The target is a single-stranded DNA-binding protein from Actinomycetes, possibly just one domain of it: MYETFTTVIGTVVTEPRRRTTSTGEEVISFRVASTSRRLDRERQHWTDGPTLYLTVSCWRRLLTGVGAAIAKGRPIIAHGQIKTNEFQAADGSRRSDLEMTANSIGLDLSRCVVAYRGTPAQDKPADQAEKAVPESDSADTGTIVEEQRPPAAA

The starting design is a 91-residue minibinder: DDDDDDDVENELRFLATLYGDENLDAEPDRAYVREERRAFREAAAEILEMIDAAEENGNGRRARRFRRRLRRDQEWFEELFDELEAAARAR

Predicted structure:
């Protein structure tokens, strides 16, 4: 088995784009930059090191949460399968890009403050088809958090 | 200044990745191609607005390079969309 799975911690650097495949499946994609840190020993402070870029694609059950929480500038943790994606650019050159099919996406809580809103509500307007039993007896608590632009890399 | 240029570069690279010829459905129907073309044009227009904003911040030489790159990409992808539409029509 030769699939490669990894976790990337970084910042969303493009506006997420929602697209629909020819078979009707939706996908949200965005570019992530993960910049390493290195200590500048001469000046005794941290500076930016190399940056890893990849395109992250999110499908199916990720769509609702990613659509609600992920935007350019936000700090994220992404886990999924990676591969090299090769394509021809408009200038005729062959290019390659790292692509991740995400299994899990989260906001990086070391770099932001959020409140949990609970499980997503049904997207149907006022439909109470399953009103008989409250299946959501699990505690779900949330506090509205300040929406803010994520700071530049820490 | 540099952040504005990084934003434009990131968006241009993302656009090229999303709509690279191996990244589109190889056997699309015409409705799919029409929607992808519309979405591409919307993205390109947004990138052009970002380039214009970066130029107002005093980076005119880089703004001209970005515009030239965007136009080249637009011409390339419009031709690709035309080819895909023709192929979908032939099926």
């Amino acid at each position: 088995m030769y699939e490669t799975f990894t976790t990337v911690i970084g910042t969303v650097v493009t506006e997420p784009r929602r697209r629909t495949t020819s078979t009707g499946e939706e996908v949200i994609s965005f570019r992530v930059a993960s910049t390493s840190r290195r200590l500048d020993r001469e000046r005794q402070h941290w500076t930016d090191g190399p940056t890893l870029y990849l395109t992250v694609s999110c499908w199916r059950r990720l769509l609702t949460g990613v659509g609600a929480a992920i935007a350019k500038g936000r700090p994220i943790i992404a886990h999924g399968q990676i591969k090299t994606n090769e394509f021809q650019a408009a200038d005729g050159s062959r290019r390659s890009d790292l692509e991740m099919t995400a299994n899990s996406i989260g906001l990086d809580l070391s770099r932001c403050v959020v409140a949990y809103r609970g499980t997503p509500a049904q997207d149907k307007p006022a439909d109470q088809a399953e009103k008989a039993v409250p299946e959501s007896d699990s505690a779900d608590t949330g506090t509205i958090v300040e929406e803010q632009r994520p700071p530049a890399a820490a | 200044d540099d952040d504005d240029d990084d934003d434009v570069e990131n968006e241009l690279r993302f656009l090229a990745t999303l709509y690279g010829d191996e990244n589109l459905d190889a056997e699309p129907d015409r409705a799919y191609v029409r929607e992808e073309r519309r979405a591409f044009r919307e993205a390109a227009a947004e990138i052009l607005e970002m380039i214009d904003a970066a130029e107002e911040n005093g980076n005119g030489r880089r703004a001209r390079r970005f515009r030239r790159r965007l136009r080249r990409d637009q011409e390339w992808f419009e031709e690709l969309f035309d080819e895909l539409e023709a192929a979908a029509r032939a099926r």

The site lies mostly on the target's β-strands and their connecting loops, and it is rich in arginine. The binder's first helix lies across target V13, T14, R17, S29, F30, R31 and T55. Its second helix brings glutamates to target R17 and R19, and its third reaches the loop around target A90. All structures and binding outcomes here are computed, not measured. Each mutant is compared with the template, the best design so far, which at first is the starting design.

R13K changes an arginine in the first helix that rests against target R31, near the positive charges of both R31 and R95. Predicted binding is about the same, and the template stays. The lysine is no longer close to target R95 but still lies against R31, so the likely repulsion there remains.

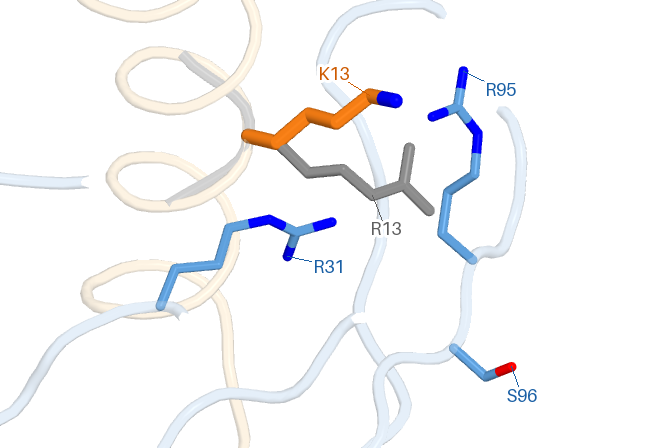
R13K near target R31, R95 and S96, with the old side chain gray, the new one orange and target residues blue. Each close-up shows one of several predicted models, with close polar atoms joined by dashes; some don't hold up in repeat predictions, and the text doesn't count them.

E11S+G20N alters two positions in the first helix. Binder E11 lies against target T14 and hydrogen-bonds to the backbone of E15, while binder G20 only grazes target F87 and Q88. This mutant is predicted to bind more weakly and is set aside. The asparagine meets target F87 and bonds to the Q88 backbone, but the short serine loses the E15 bond and hardly reaches T14. That loss may outweigh the new contacts, though the two replacements cannot be judged separately.

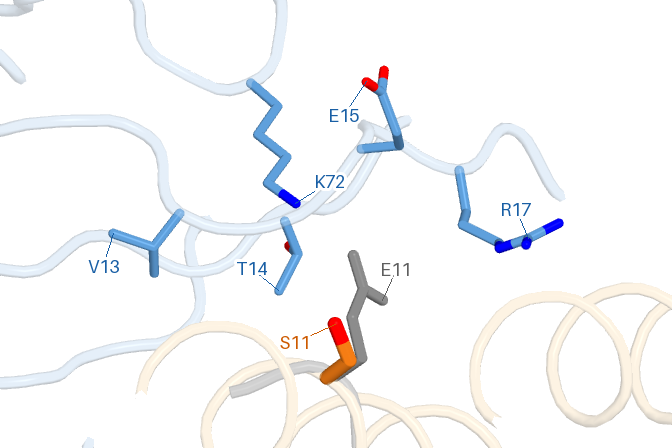
E11S beside target V13, T14, E15, R17 and K72.

N10D puts a charge on a first-helix residue that touches target V13. The prediction shows no real change, so it is not kept. Aspartate has nearly the shape of asparagine and preserves the contact, which suggests that shape matters more than charge here.

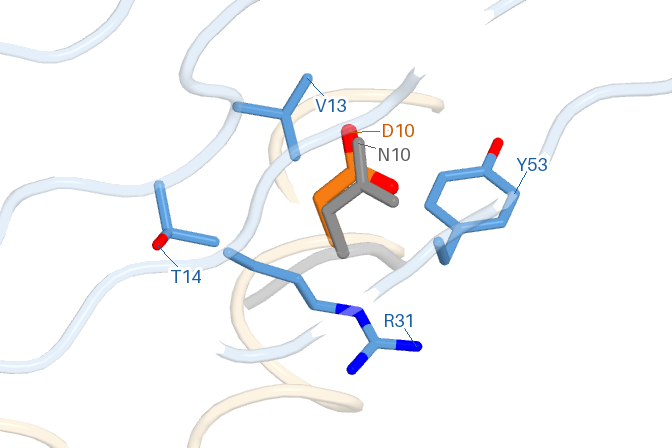
N10D with target V13, T14, R31 and Y53.

F14Y+L24F pairs an interface position with a loop position. Binder F14 sits among target T14, R17, S29, F30, R31 and T55, whereas binder L24 has no lasting contact with the target. The result is a large predicted loss, and both replacements are dropped. No reliable bound arrangement emerges. The many contacts of F14 make it the likelier culprit, but this pair alone cannot show that.

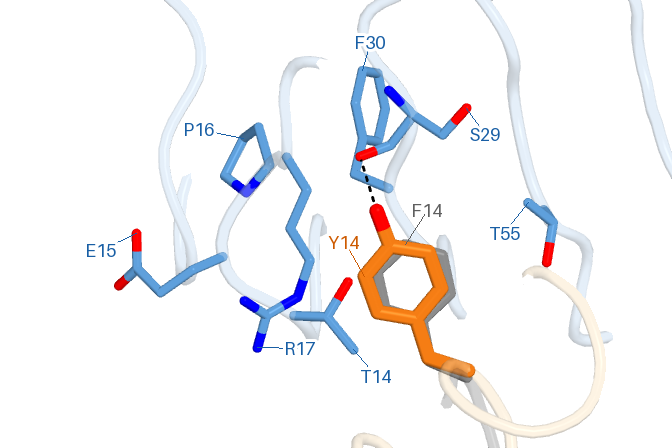
F14Y among target T14, E15, P16, R17, S29, F30 and T55.

F14Y alone adds just a hydroxyl to that same enclosed ring. It is expected to be a much weaker binder, again with no dependable placement on the target, and is discarded. The tyrosine is therefore enough to cause a large predicted loss without L24F. Its hydroxyl may lack room, or be buried without a hydrogen-bond partner.

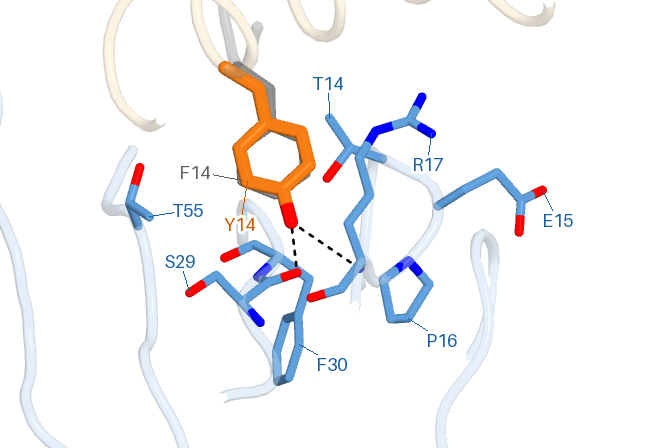
F14Y as a single replacement, with target T14, E15, P16, R17, S29, F30 and T55.

F14D trades the ring, which touches target R17 and R31 among others, for a small acid. This mutant is predicted to bind far more weakly and is not retained. The model cannot place it with confidence, despite the nearby positive charges. Tyrosine and aspartate both bring polar oxygen to this spot, and aspartate also gives up the ring, so the site appears to favor a well-fitted nonpolar group.

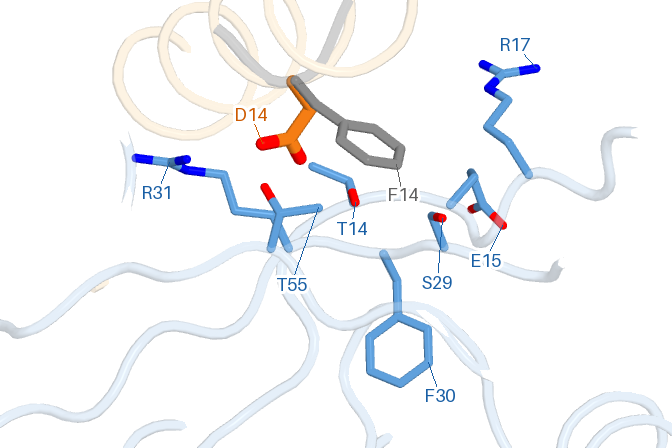
F14D laid onto the template's pose, with target T14, E15, R17, S29, F30, R31 and T55.

T17I changes a first-helix threonine that only brushes target T55, N85, F87 and D97. The mutant is predicted to bind more tightly and becomes the template. The isoleucine settles against target R31, F87 and D97. It keeps threonine's branched shape but is larger and nonpolar, so it probably fills loose space beside the aromatic ring and the arginine's carbon chain. Elsewhere, binder E11 gains a salt bridge to target K72, and binder D21 a hydrogen bond to target N85.

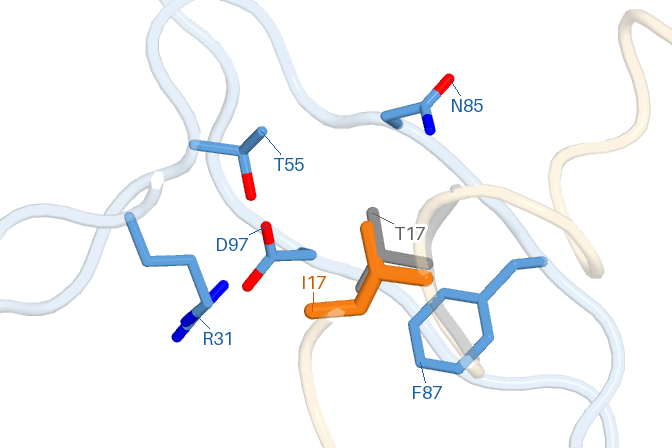
T17I among target R31, T55, N85, F87 and D97.

W76F shrinks a third-helix aromatic residue that, in this template, lies on target Q88, A90 and G92. Expected binding is essentially unchanged, and the tryptophan stays. Phenylalanine retains only the A90 contact, suggesting that the rest of the larger ring adds little.

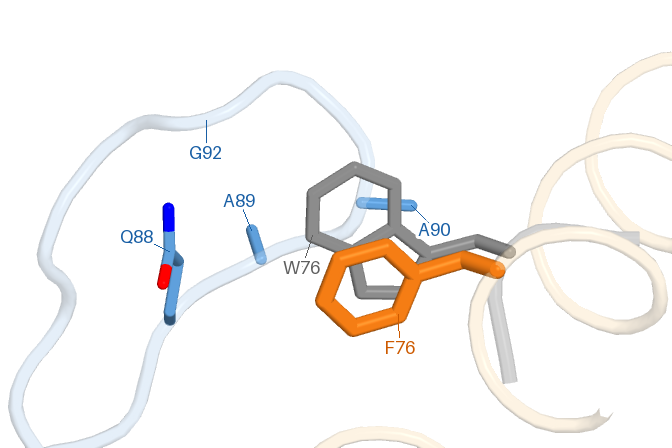
W76F against target Q88, A89, A90 and G92.

D4E lengthens an acid near the binder's N-terminus that touches target Y53. There is neither a predicted gain nor a loss, and the template stands. A backbone hydrogen bond to Y53 appears, while the bond from binder D21 to target N85 disappears. These shifts may offset each other or simply matter little.

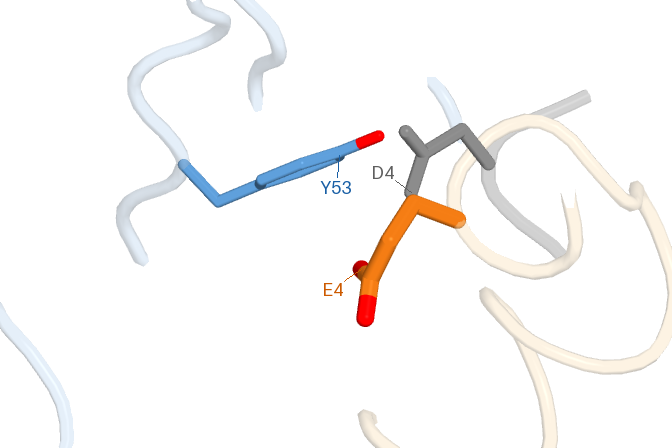
D4E next to target Y53.

E11K reverses the charge of the binder glutamate that touches target T14, bonds to the E15 backbone and now pairs with K72. A large predicted loss follows, and the lysine is rejected. The complex has no trustworthy pose to inspect. Lysine cannot accept a hydrogen bond from a backbone amide as glutamate can, and it would probably repel target K72.

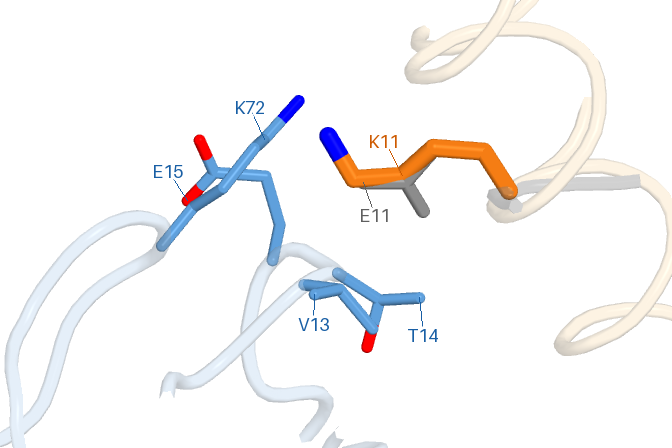
E11K laid onto the template's pose, with target V13, T14, E15 and K72.

E11F+R72K puts a ring in place of that glutamate and swaps a third-helix arginine that just skims target A90. This is expected to be a far weaker binder, and neither replacement is kept. Its position on the target is again uncertain. R72K is not tested alone, but serine, lysine and phenylalanine at binder position 11 all lack a carboxylate, and all occur in mutants predicted to bind more weakly. The glutamate's hold on the target E15 backbone is a plausible common thread.

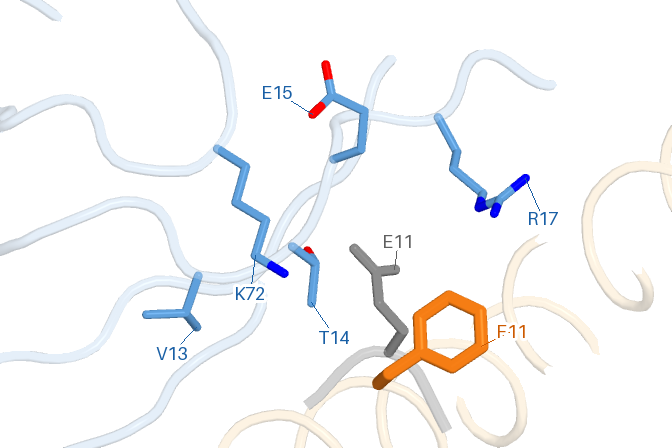
E11F with target V13, T14, E15, R17 and K72.

E22V changes a binder loop residue that forms a salt bridge with target R94 and a main-chain hydrogen bond with target E86, whose negative charge is also close. Predicted binding holds level, leaving the template as it is. The valine makes no persistent target contact. Relief from repulsion may balance the lost bonds, or these loop contacts may be worth little.

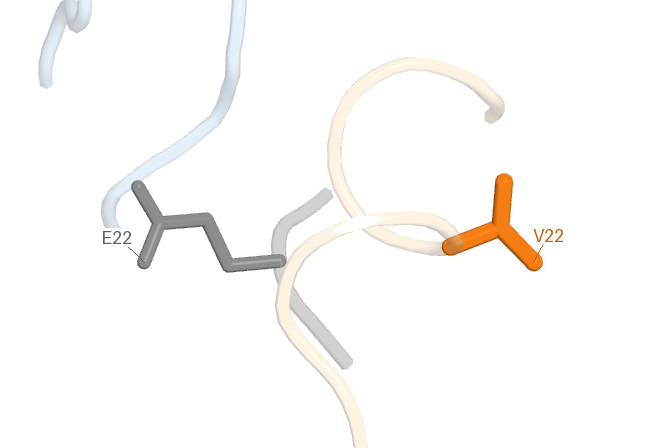
E22V with the old binder laid onto the new pose, and no target residue near enough to draw.

Y32W+A43Q enlarges two residues in the second helix. Binder Y32 rests on target T21 and S22, and binder A43 on target R17. The pair gives a predicted gain and is carried forward as the new template. Tryptophan keeps both contacts and adds a hydrogen bond to the target T20 backbone, presumably through its ring NH. Glutamine still touches R17 and may cover more of it. Either or both could be responsible. Binder E11 loses its salt bridge to target K72, so that pairing seems dispensable.

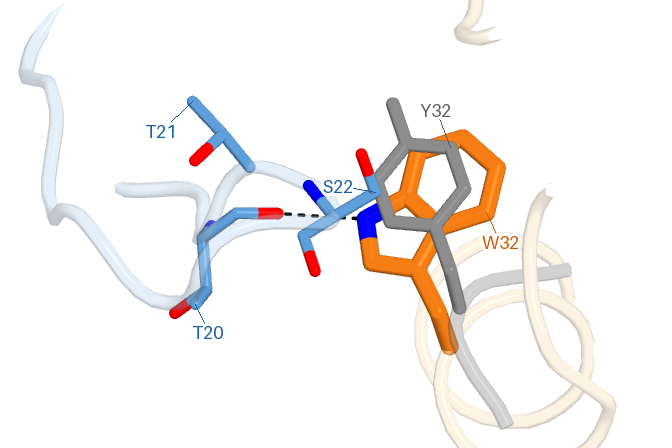
Y32W against target T20, T21 and S22.

E27N removes a charge from a binder loop residue with no regular target contact. The predicted effect is negligible, and it is not adopted. The asparagine also stays clear of the target, which probably explains the indifference.

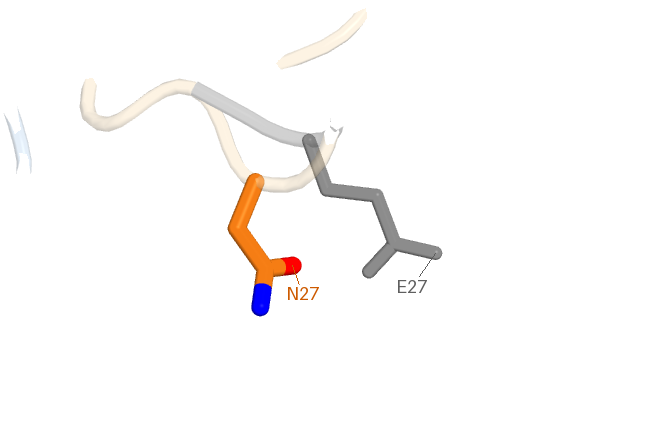
E27N, with no target residue close enough to be drawn.

D25E extends a binder loop acid that hydrogen-bonds to target S22. The mutant is expected to bind about as well as the template, which is retained. Glutamate keeps the bond and adds some contact with S22, so either length of acid seems able to serve.

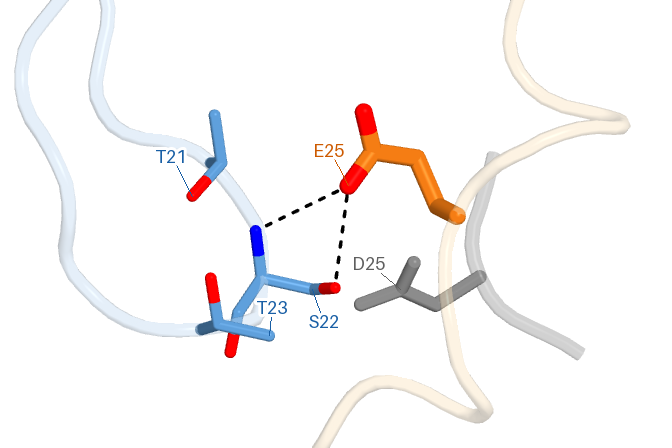
D25E beside target T21, S22 and T23.

N10D is now made on the current template, where binder N10 still touches target V13. Predicted binding scarcely moves, and the asparagine remains. As before, the similarly shaped aspartate makes the same contact.

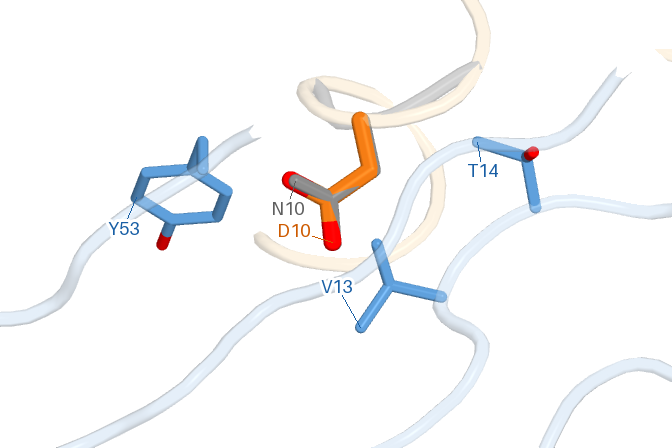
N10D on the current template, with target V13, T14 and Y53.

E36Y replaces a second-helix glutamate that forms a salt bridge with target R19. This mutant is predicted to bind more weakly and is dropped. The tyrosine makes only glancing contact with R19, and a main-chain bond between binder G20 and target Q88 also disappears. The likely cost is a charge pair lost with little packing in return.

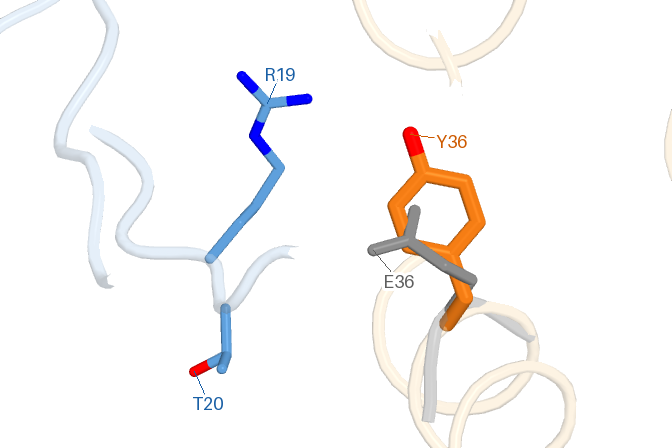
E36Y near target R19 and T20.

The best design overall carries T17I+Y32W+A43Q. It has a confidently modelled interface and is predicted to bind far more tightly than the starting design: DDDDDDDVENELRFLAILYGDENLDAEPDRAWVREERRAFREQAAEILEMIDAAEENGNGRRARRFRRRLRRDQEWFEELFDELEAAARAR

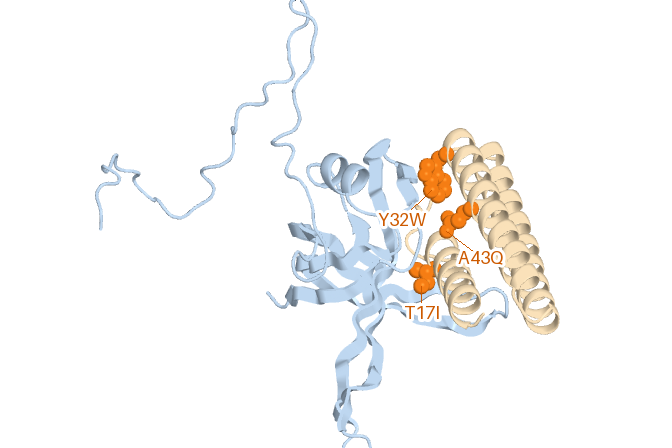
The final complex, with the target pale blue, the binder pale orange and side chains that differ from the start as orange spheres.

The predictions favor a binder anchored by its first helix. That means phenylalanine at 14 among target T14, R17, S29, F30 and R31, a branched nonpolar isoleucine at 17 against target R31, F87 and D97, and glutamate at 11 reaching the target E15 backbone. In the second helix they favor glutamate at 36 for target R19, and the combination of tryptophan at 32 along target T20 to S22 with glutamine at 43 on target R17. Binder L18 and E46 also contact these arginines, though neither was varied.

Binder positions 4, 10, 13, 22, 25, 27 and 76 accept the replacements tried with little predicted effect. The changes to avoid are polar groups at 14, even a single hydroxyl, and giving up the acids at 11 or 36.